The target was an elongation factor EFG domain-containing protein.

Target sequence: MAFKIAASMAFKKGVADASPIILEPIMELEISVPEEYMGDIIGDINSKRGKIISISAEKNNQLIKASVPQSETFNYAVDLKSMTQGRGIFRQKFSHYDELPHNLAEIIIEERKKQQDAE

Starting minibinder sequence: GEEEKIIKKLVERAEEAEDIKEAIALIKELQKSKRGAIFAIGLMLLLVQKNPKMSKEEAEELFKKSIEEQKKLGREKIAEQIEKILEGYRQ

Computed backbone of the complex, before any changes:
């Protein structure tokens, strides 16, 4: 389940219209890496529209908890191994839904209109 | 050892700090060592993410100052990693 739509009421210039809010699934990642790779992992999470939840300084591998849109996690196992020369491991679980950024929501709305028109 | 314990404590305090000035001071303390500066990368991002009152300009200044300081200390990889975060922030 990649996306979820929630409707909200928006009034603009006296027009009552329902403006849909598209929700995307957010995954929680628990990432364990040697410290020398932490900066690369943080940067990668940031580039994937992710948010850092916590950072734990541990004896051997360091633990990073982050939330990342599910759409950005499909190849994460490969990405993590590549960034960490095979030393990184992670677990993931579903966390919650967040509102999809407007530009990405527009793309989905346009695709639905194309599907409706083709019927 | 002792450095590891100090870093762990500073990371925990910086994550738990509710006051932005306190969090920044703890991050600056971490940045005194190369090991601590690695953790500071993530903590700066976390601080910005947790504090919507911090303007985009204030966040950029935090990153820019950190980049300058890390370069002065010869920590080019850390500076590059912060630069990457700053570039993403501007887009």
């Amino acid at each position: 389940m990649a996306f979820k739509i929630a409707a909200s009421m928006a009034f603009k210039k006296g027009v009552a219209d329902a403006s849909p809010i598209i929700l995307e699934p957010i995954m929680e990642l628990e990432i364990s890496v040697p410290e020398e790779y932490m900066g690369d992992i943080i940067g990668d999470i940031n580039s994937k529209r992710g948010k850092i939840i916590s950072i734990s300084a541990e004896k051997n591998n360091q633990l990073i908890k982050a939330s990342v849109p599910q759409s950005e996690t499909f190849n994460y196992a490969v990405d993590l191994k590549s960034m960490t020369q095979g030393r990184g491991i992670f677990r993931q679980k579903f966390s919650h839904y967040d509102e999809l950024p407007h530009n990405l929501a527009e793309i989905i709305i346009e695709e639905r209109k194309k599907q409706q028109d083709a019927e | 050892g002792e450095e590891e314990k100090i870093i762990k404590k500073l990371v925990e305090r910086a994550e738990e700090a509710e006051d932005i000035k306190e969090a920044i001071a703890l991050i600056k303390e971490l940045q005194k060592s190369k090991r601590g500066a690695i953790f500071a990368i993530g903590l700066m991002l976390l601080l910005v993410q947790k504090n919507p009152k911090m303007s985009k300009e204030e966040a950029e200044e935090l990153f820019k100052k950190s980049i300058e300081e890390q370069k002065k200390l010869g920590r080019e990889k850390i500076a590059e990693q912060i630069e990457k975060i700053l570039e993403g922030y501007r887009q």

Nothing was measured in the lab: every structure and every outcome was a computed prediction.

Step 1 applied K8A+I38V+F39Q to the starting design, the first incumbent. Binder K8 had touched target A57 and formed a salt bridge with E58, I38 had grazed target E35 and M38, and F39 had rested against target M38, I55, A57 and Q62. The combination greatly weakened predicted binding and was dropped. The variant could not be placed reliably on the target. Trading a well-packed aromatic ring for a polar amide was a plausible cause, though the three effects could not be separated.

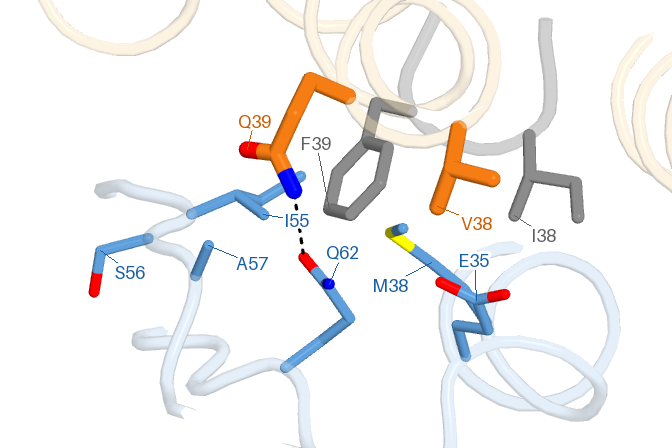
F39Q and I38V near target E35, M38, I55, A57 and Q62, with old side chains in gray, new ones in orange and target residues in blue. Dashes in these pictures mark polar contacts in a single prediction; the text goes by what most predictions agree on, which may be fewer bonds.

Step 2 was E4Y+E15W+L46M. In binder helix 1, E4 had hydrogen-bonded to the backbone of target K59, and E15 to that of I55. In helix 3, L46 had leaned on target I52. As far as predicted binding went, the set was about neutral, and the incumbent stayed. Y4 lay against target E58 and K59, W15 covered target I52 through I55, and M46 only brushed I52. Binder Q49 gained a hydrogen bond to the backbone of target G50. The new contacts may have roughly repaid the lost ones.

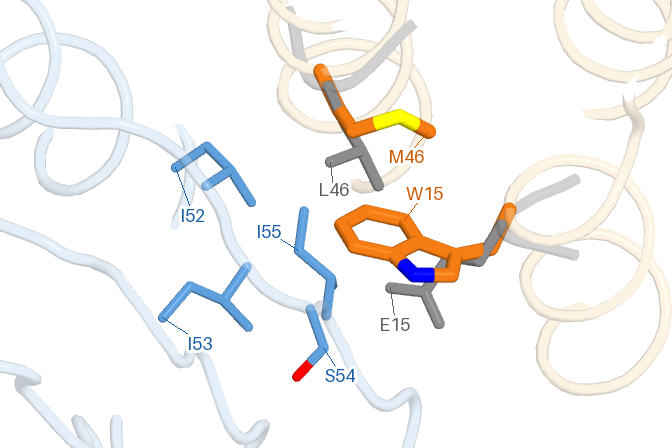
E15W and L46M beside target I52, I53, S54 and I55.

Step 3 tried E15F+L46H+Q49Y. All three binder residues had met one target strand: E15 at S54 and I55, L46 at I52, and Q49 at K51 and the I52 backbone. The predicted effect was much weaker binding, so the set was discarded. No dependable bound structure emerged. Removing two hydrogen bonds to the strand's backbone while altering a hydrophobic contact may have undone this side of the interface.

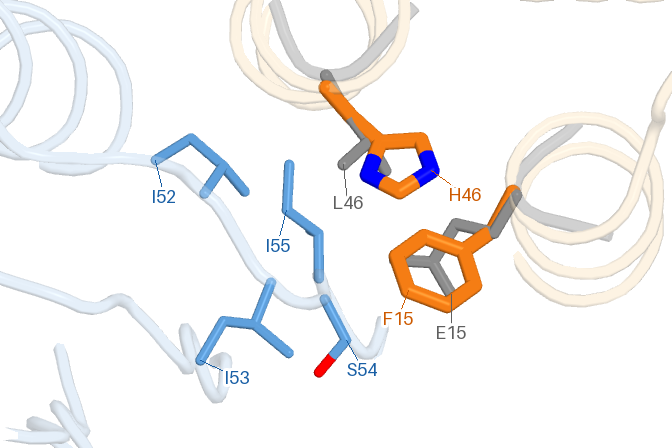
E15F and L46H near target I52 through I55, with the variant overlaid on the earlier design's pose.

Step 4 made one change to binder helix 3, R35M, at an arginine that had lain against target E35 and formed a salt bridge with it. The computed outcome for binding was a steep decline, and R35 was retained. The variant's position on the target was uncertain. Methionine is long and flexible but uncharged, which suggested that the charge pair mattered.

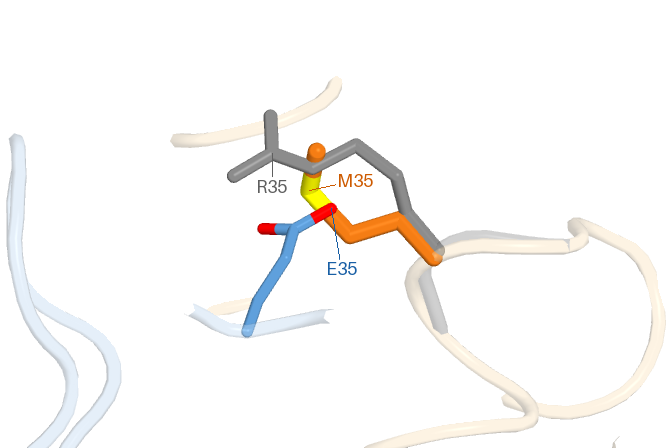
R35M and target E35, with the variant overlaid on the earlier design's pose.

Step 5 replaced the same partner of target E35 with an aromatic residue, R35F. Predicted binding went sharply down, and the substitution was set aside. Again there was no trustworthy complex to inspect. A broad nonpolar ring apparently could not stand in for a positive charge beside the glutamate.

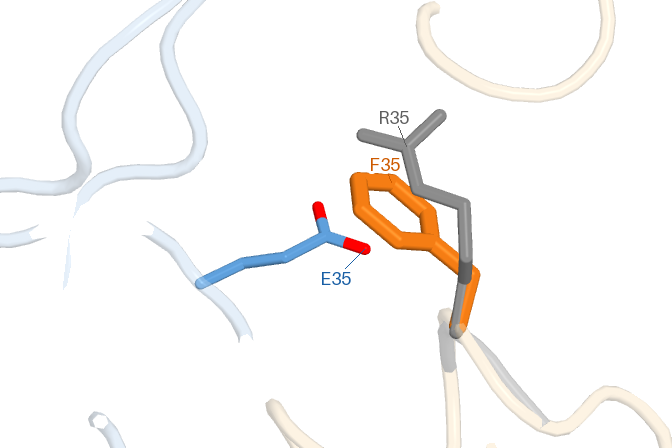
R35F and target E35, shown in the earlier design's pose.

Step 6 evaluated Q49A. Binder Q49 had contacted target K51 and hydrogen-bonded to the backbone of I52. The predicted verdict was a large loss, and Q49 stayed. No bound arrangement could be assigned with confidence. Alanine has neither the reach nor the amide of glutamine, so the substitution probably removed an anchor to the target strand.

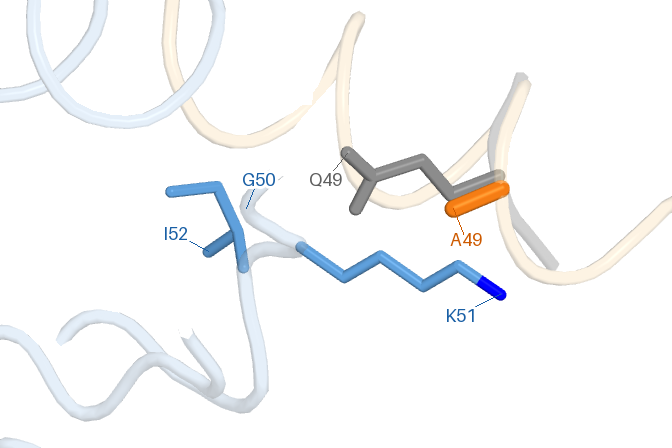
Q49A near target G50, K51 and I52, superimposed on the earlier design's pose.

Step 7 introduced G42P in binder helix 3, where the glycine had made only glancing contact with target I42 and I55. The substitution weakened predicted binding and was not kept. P42 pressed against target M38, I42 and I55, and binder F39 reached target E35. However, binder E4 lost its hold on target K59, and K8 no longer packed against A57. Proline fits poorly within a helix, and its ring may have shifted the binder enough to loosen helix 1 from the target.

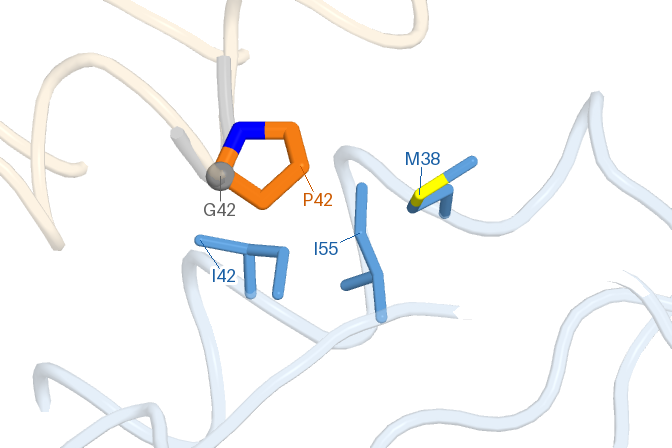
G42P among target M38, I42 and I55.

Step 8 was I38H, at a helix 3 residue that had scarcely reached target E35 and M38. For predicted binding it was beneficial, and this variant became the incumbent. H38 settled against target E35 and E36. Binder V11 and L43 gained contact with target I55, and Q49 with I52, while binder E4 lost its hydrogen bond to K59 and L45 left I52. A polar ring probably suited the two glutamates better than isoleucine had, and the wider changes suggested a small reseating of the binder.

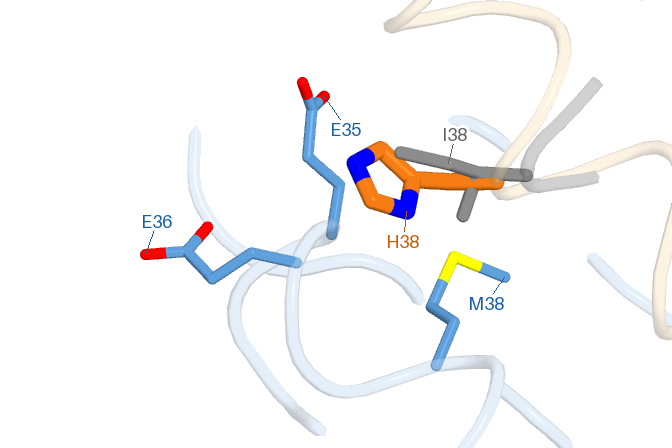
I38H beside target E35, E36 and M38.

Step 9 added K8R to the design carrying H38, in which binder K8 had rested on target A57. The predicted effect was weaker binding, and lysine was retained. R8 still touched A57 and added a hydrogen bond to its backbone, but binder I41 lost contact with target I42. That loss may have outweighed the new bond, although the contacts did not clearly explain the result.

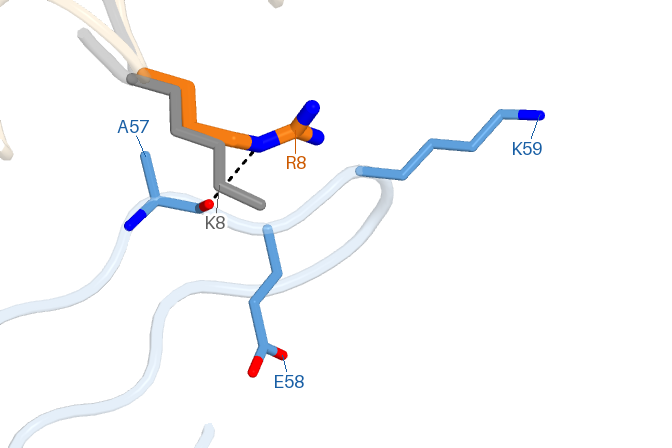
K8R near target A57, E58 and K59.

Step 10 changed helix 3 in three places, R35K+I41P+Q49A. Binder R35 had paired with target E35, I41 had sat against target G39 and I42, and Q49 had held target K51 and I52. The modelled outcome was a severe decline in binding, and the set was rejected. It yielded no reliable complex. Q49A had already been damaging alone, and proline could have disturbed the helix, so this step did not show whether lysine could serve at position 35.

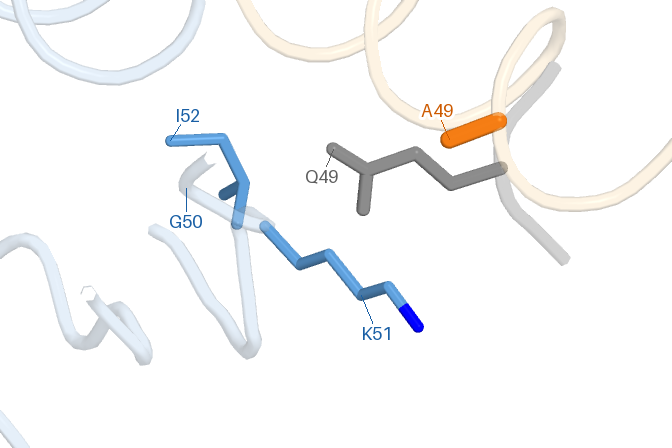
Q49A beside target G50, K51 and I52.

Step 11 tested G42D, at the binder glycine that had lightly touched target I42 and I55. Computed binding fell a long way, and the glycine stayed. The variant found no convincing placement. Aspartate would probably have pushed both bulk and an unpaired charge into a tight hydrophobic space.

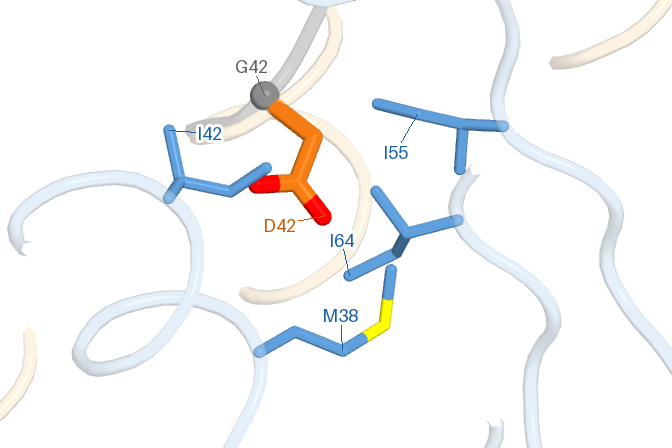
G42D near target M38, I42, I55 and I64, superimposed on the earlier design's pose.

Step 12 evaluated F39R, replacing the binder ring that had nestled among target M38, I55, A57 and Q62. The verdict on predicted binding was a heavy loss, and the incumbent stood. R39 kept only Q62, to which it hydrogen-bonded. Binder K8, V11 and E15 lost packing against target A57, I55 and S54, respectively. In helix 5, Q81 gained contacts with target E36 and D40, and K84 formed a salt bridge with D40. These largely polar gains apparently could not replace the ring's hydrophobic packing.

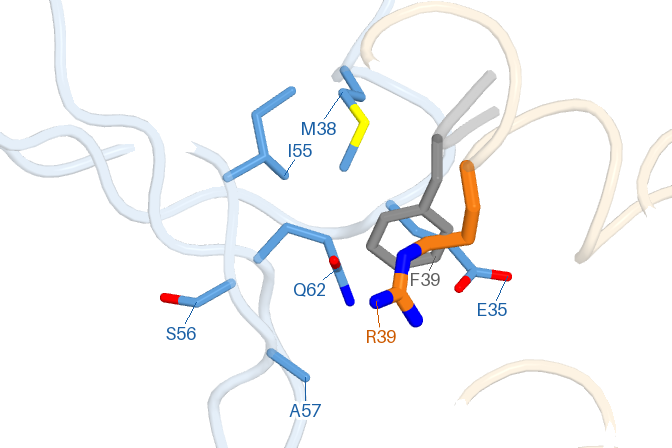
F39R with target E35, M38, I55, S56, A57 and Q62.

Step 13 put a smaller hydrophobic residue at the same site, F39V, again removing the ring from target M38, I55, A57 and Q62. This weakened predicted binding and was not adopted. V39 touched only Q62. Nonpolar character alone seemed insufficient, as valine lacked the size to span the patch.

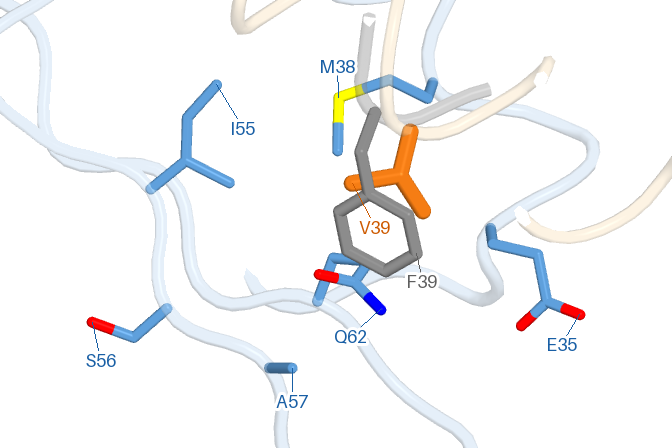
F39V with target E35, M38, I55, S56, A57 and Q62.

Step 14 tried E4F in binder helix 1, where the incumbent's glutamate had only skimmed target K59. In terms of modelled binding it was roughly neutral, and E4 remained. F4 lay along target A57, E58 and K59. Binder K8 gained a hydrogen bond to the A57 backbone and Q81 packed against target D40, but binder V11 and I41 parted from target I55 and I42, respectively. Gains at the loop may have been offset by these hydrophobic losses.

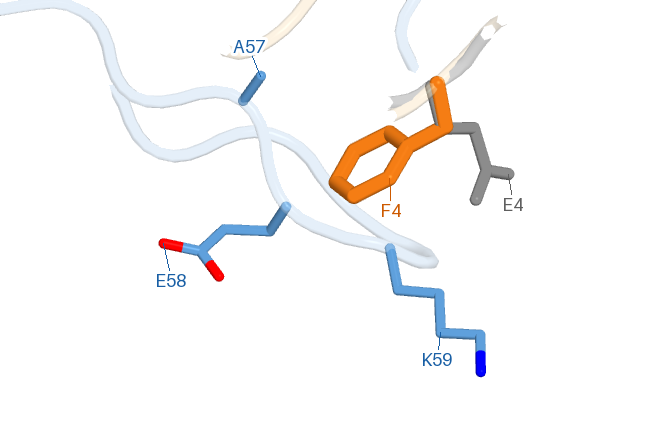
E4F beside target A57, E58 and K59.

Step 15 was R35V, at the binder arginine that still formed a salt bridge with target E35. The computed effect was far weaker binding, and the variant was dropped. Its bound geometry could not be trusted. As with methionine and phenylalanine, loss of the charge pair was the simplest explanation, and having H38 nearby did not appear to compensate.

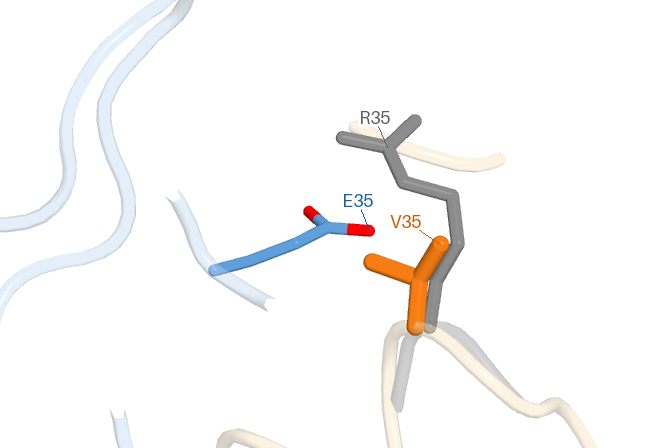
R35V and target E35, with the variant placed in the earlier design's pose.

Step 16 changed three binder helices with E15Q+L46M+Q81K. E15 had touched target S54 and hydrogen-bonded to the I55 backbone, L46 had contacted target I52, and Q81 had rested on target G39 while hydrogen-bonding to D40. The predicted outcome for binding was an improvement, and all three joined I38H in the new incumbent. Q15 kept the backbone bond and packed against I55, M46 spread across I52, S54 and I55, and K81 lay against G39 and D40, forming a salt bridge with the latter. Binder K77 lost its own bridge to D40, and Q49 exchanged packing against target I52 for a hydrogen bond to the G50 backbone. Fuller coverage of the strand and the new charge pair could both have helped, but no substitution was isolated, and L46M had also been part of the neutral set in step 2.

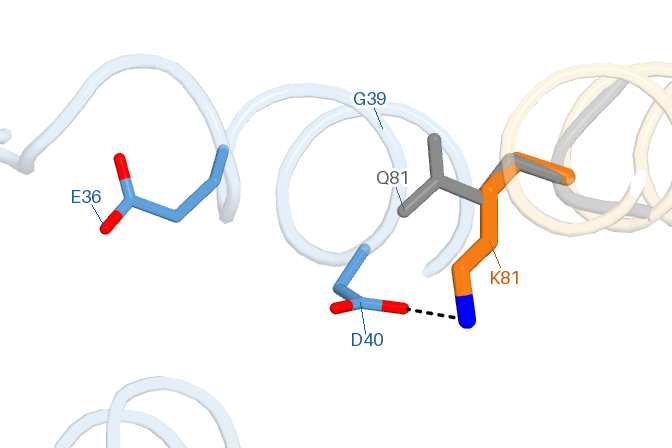
Q81K near target E36, G39 and D40.

Step 17 applied E4M+K8R+M44A. In this incumbent, binder E4 had touched target K59 and hydrogen-bonded to its backbone, K8 had leaned on target A57, and M44 had made no consistent contact. Predicted binding stayed about level, so the set was not carried forward. M4 made only faint contacts, R8 touched A57 and bonded to its backbone, and A44 still had no stable partner on the target. The contacts did not explain why K8R was tolerated here after being unfavorable alone.

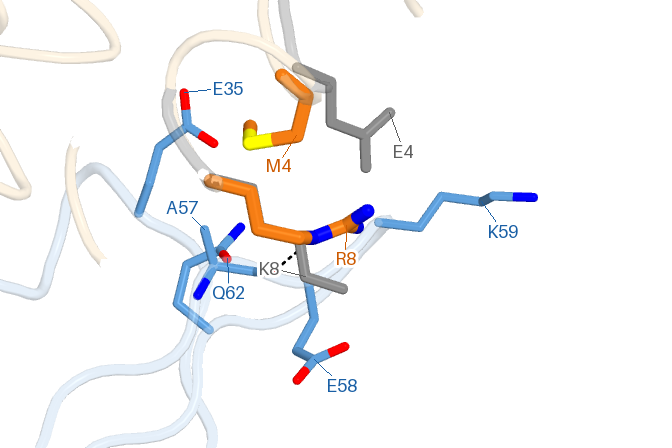
K8R and E4M near target E35, A57, E58, K59 and Q62.

The best design overall came from step 16 and carried E15Q+I38H+L46M+Q81K. It was predicted to bind far better than the starting design, with a confidently modelled interface.

Final sequence: GEEEKIIKKLVERAQEAEDIKEAIALIKELQKSKRGAHFAIGLMLMLVQKNPKMSKEEAEELFKKSIEEQKKLGREKIAEKIEKILEGYRQ

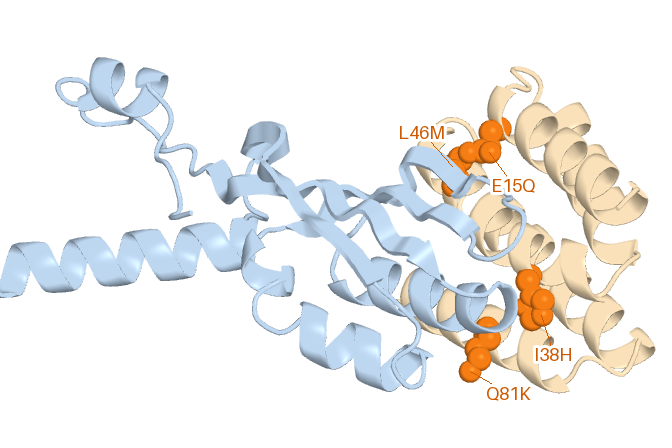
The whole final complex, with the target in pale blue, the binder in pale orange and side chains that differ from the start as orange spheres.

Taken together, the predictions favored an interface built around binder helix 3. Single substitutions supported a positively charged R35 opposite target E35, a large hydrophobic ring at 39 over target M38, I55, A57 and Q62, and a glutamine at 49 that could hydrogen-bond to the target backbone around I52. They also favored histidine over isoleucine at 38, beside target E35 and E36, and glycine at 42, where the helix passed close to target I42 and I55. Binder V11, I41, L43 and L45 supplied further nonpolar contact. Q15 and M46 along the target strand and K81 opposite target D40 were favored as a group.

The predictions argued against nonpolar residues at binder position 35, small or charged residues at 39, proline or aspartate at 42, and shortening Q49 to alanine. Larger side chains at binder positions 4 and 8, facing the target loop from A57 to K59, brought no net benefit. Added contacts did not by themselves improve predicted binding, and the favored designs kept R35, F39, G42 and Q49 while adjusting the chemistry around them.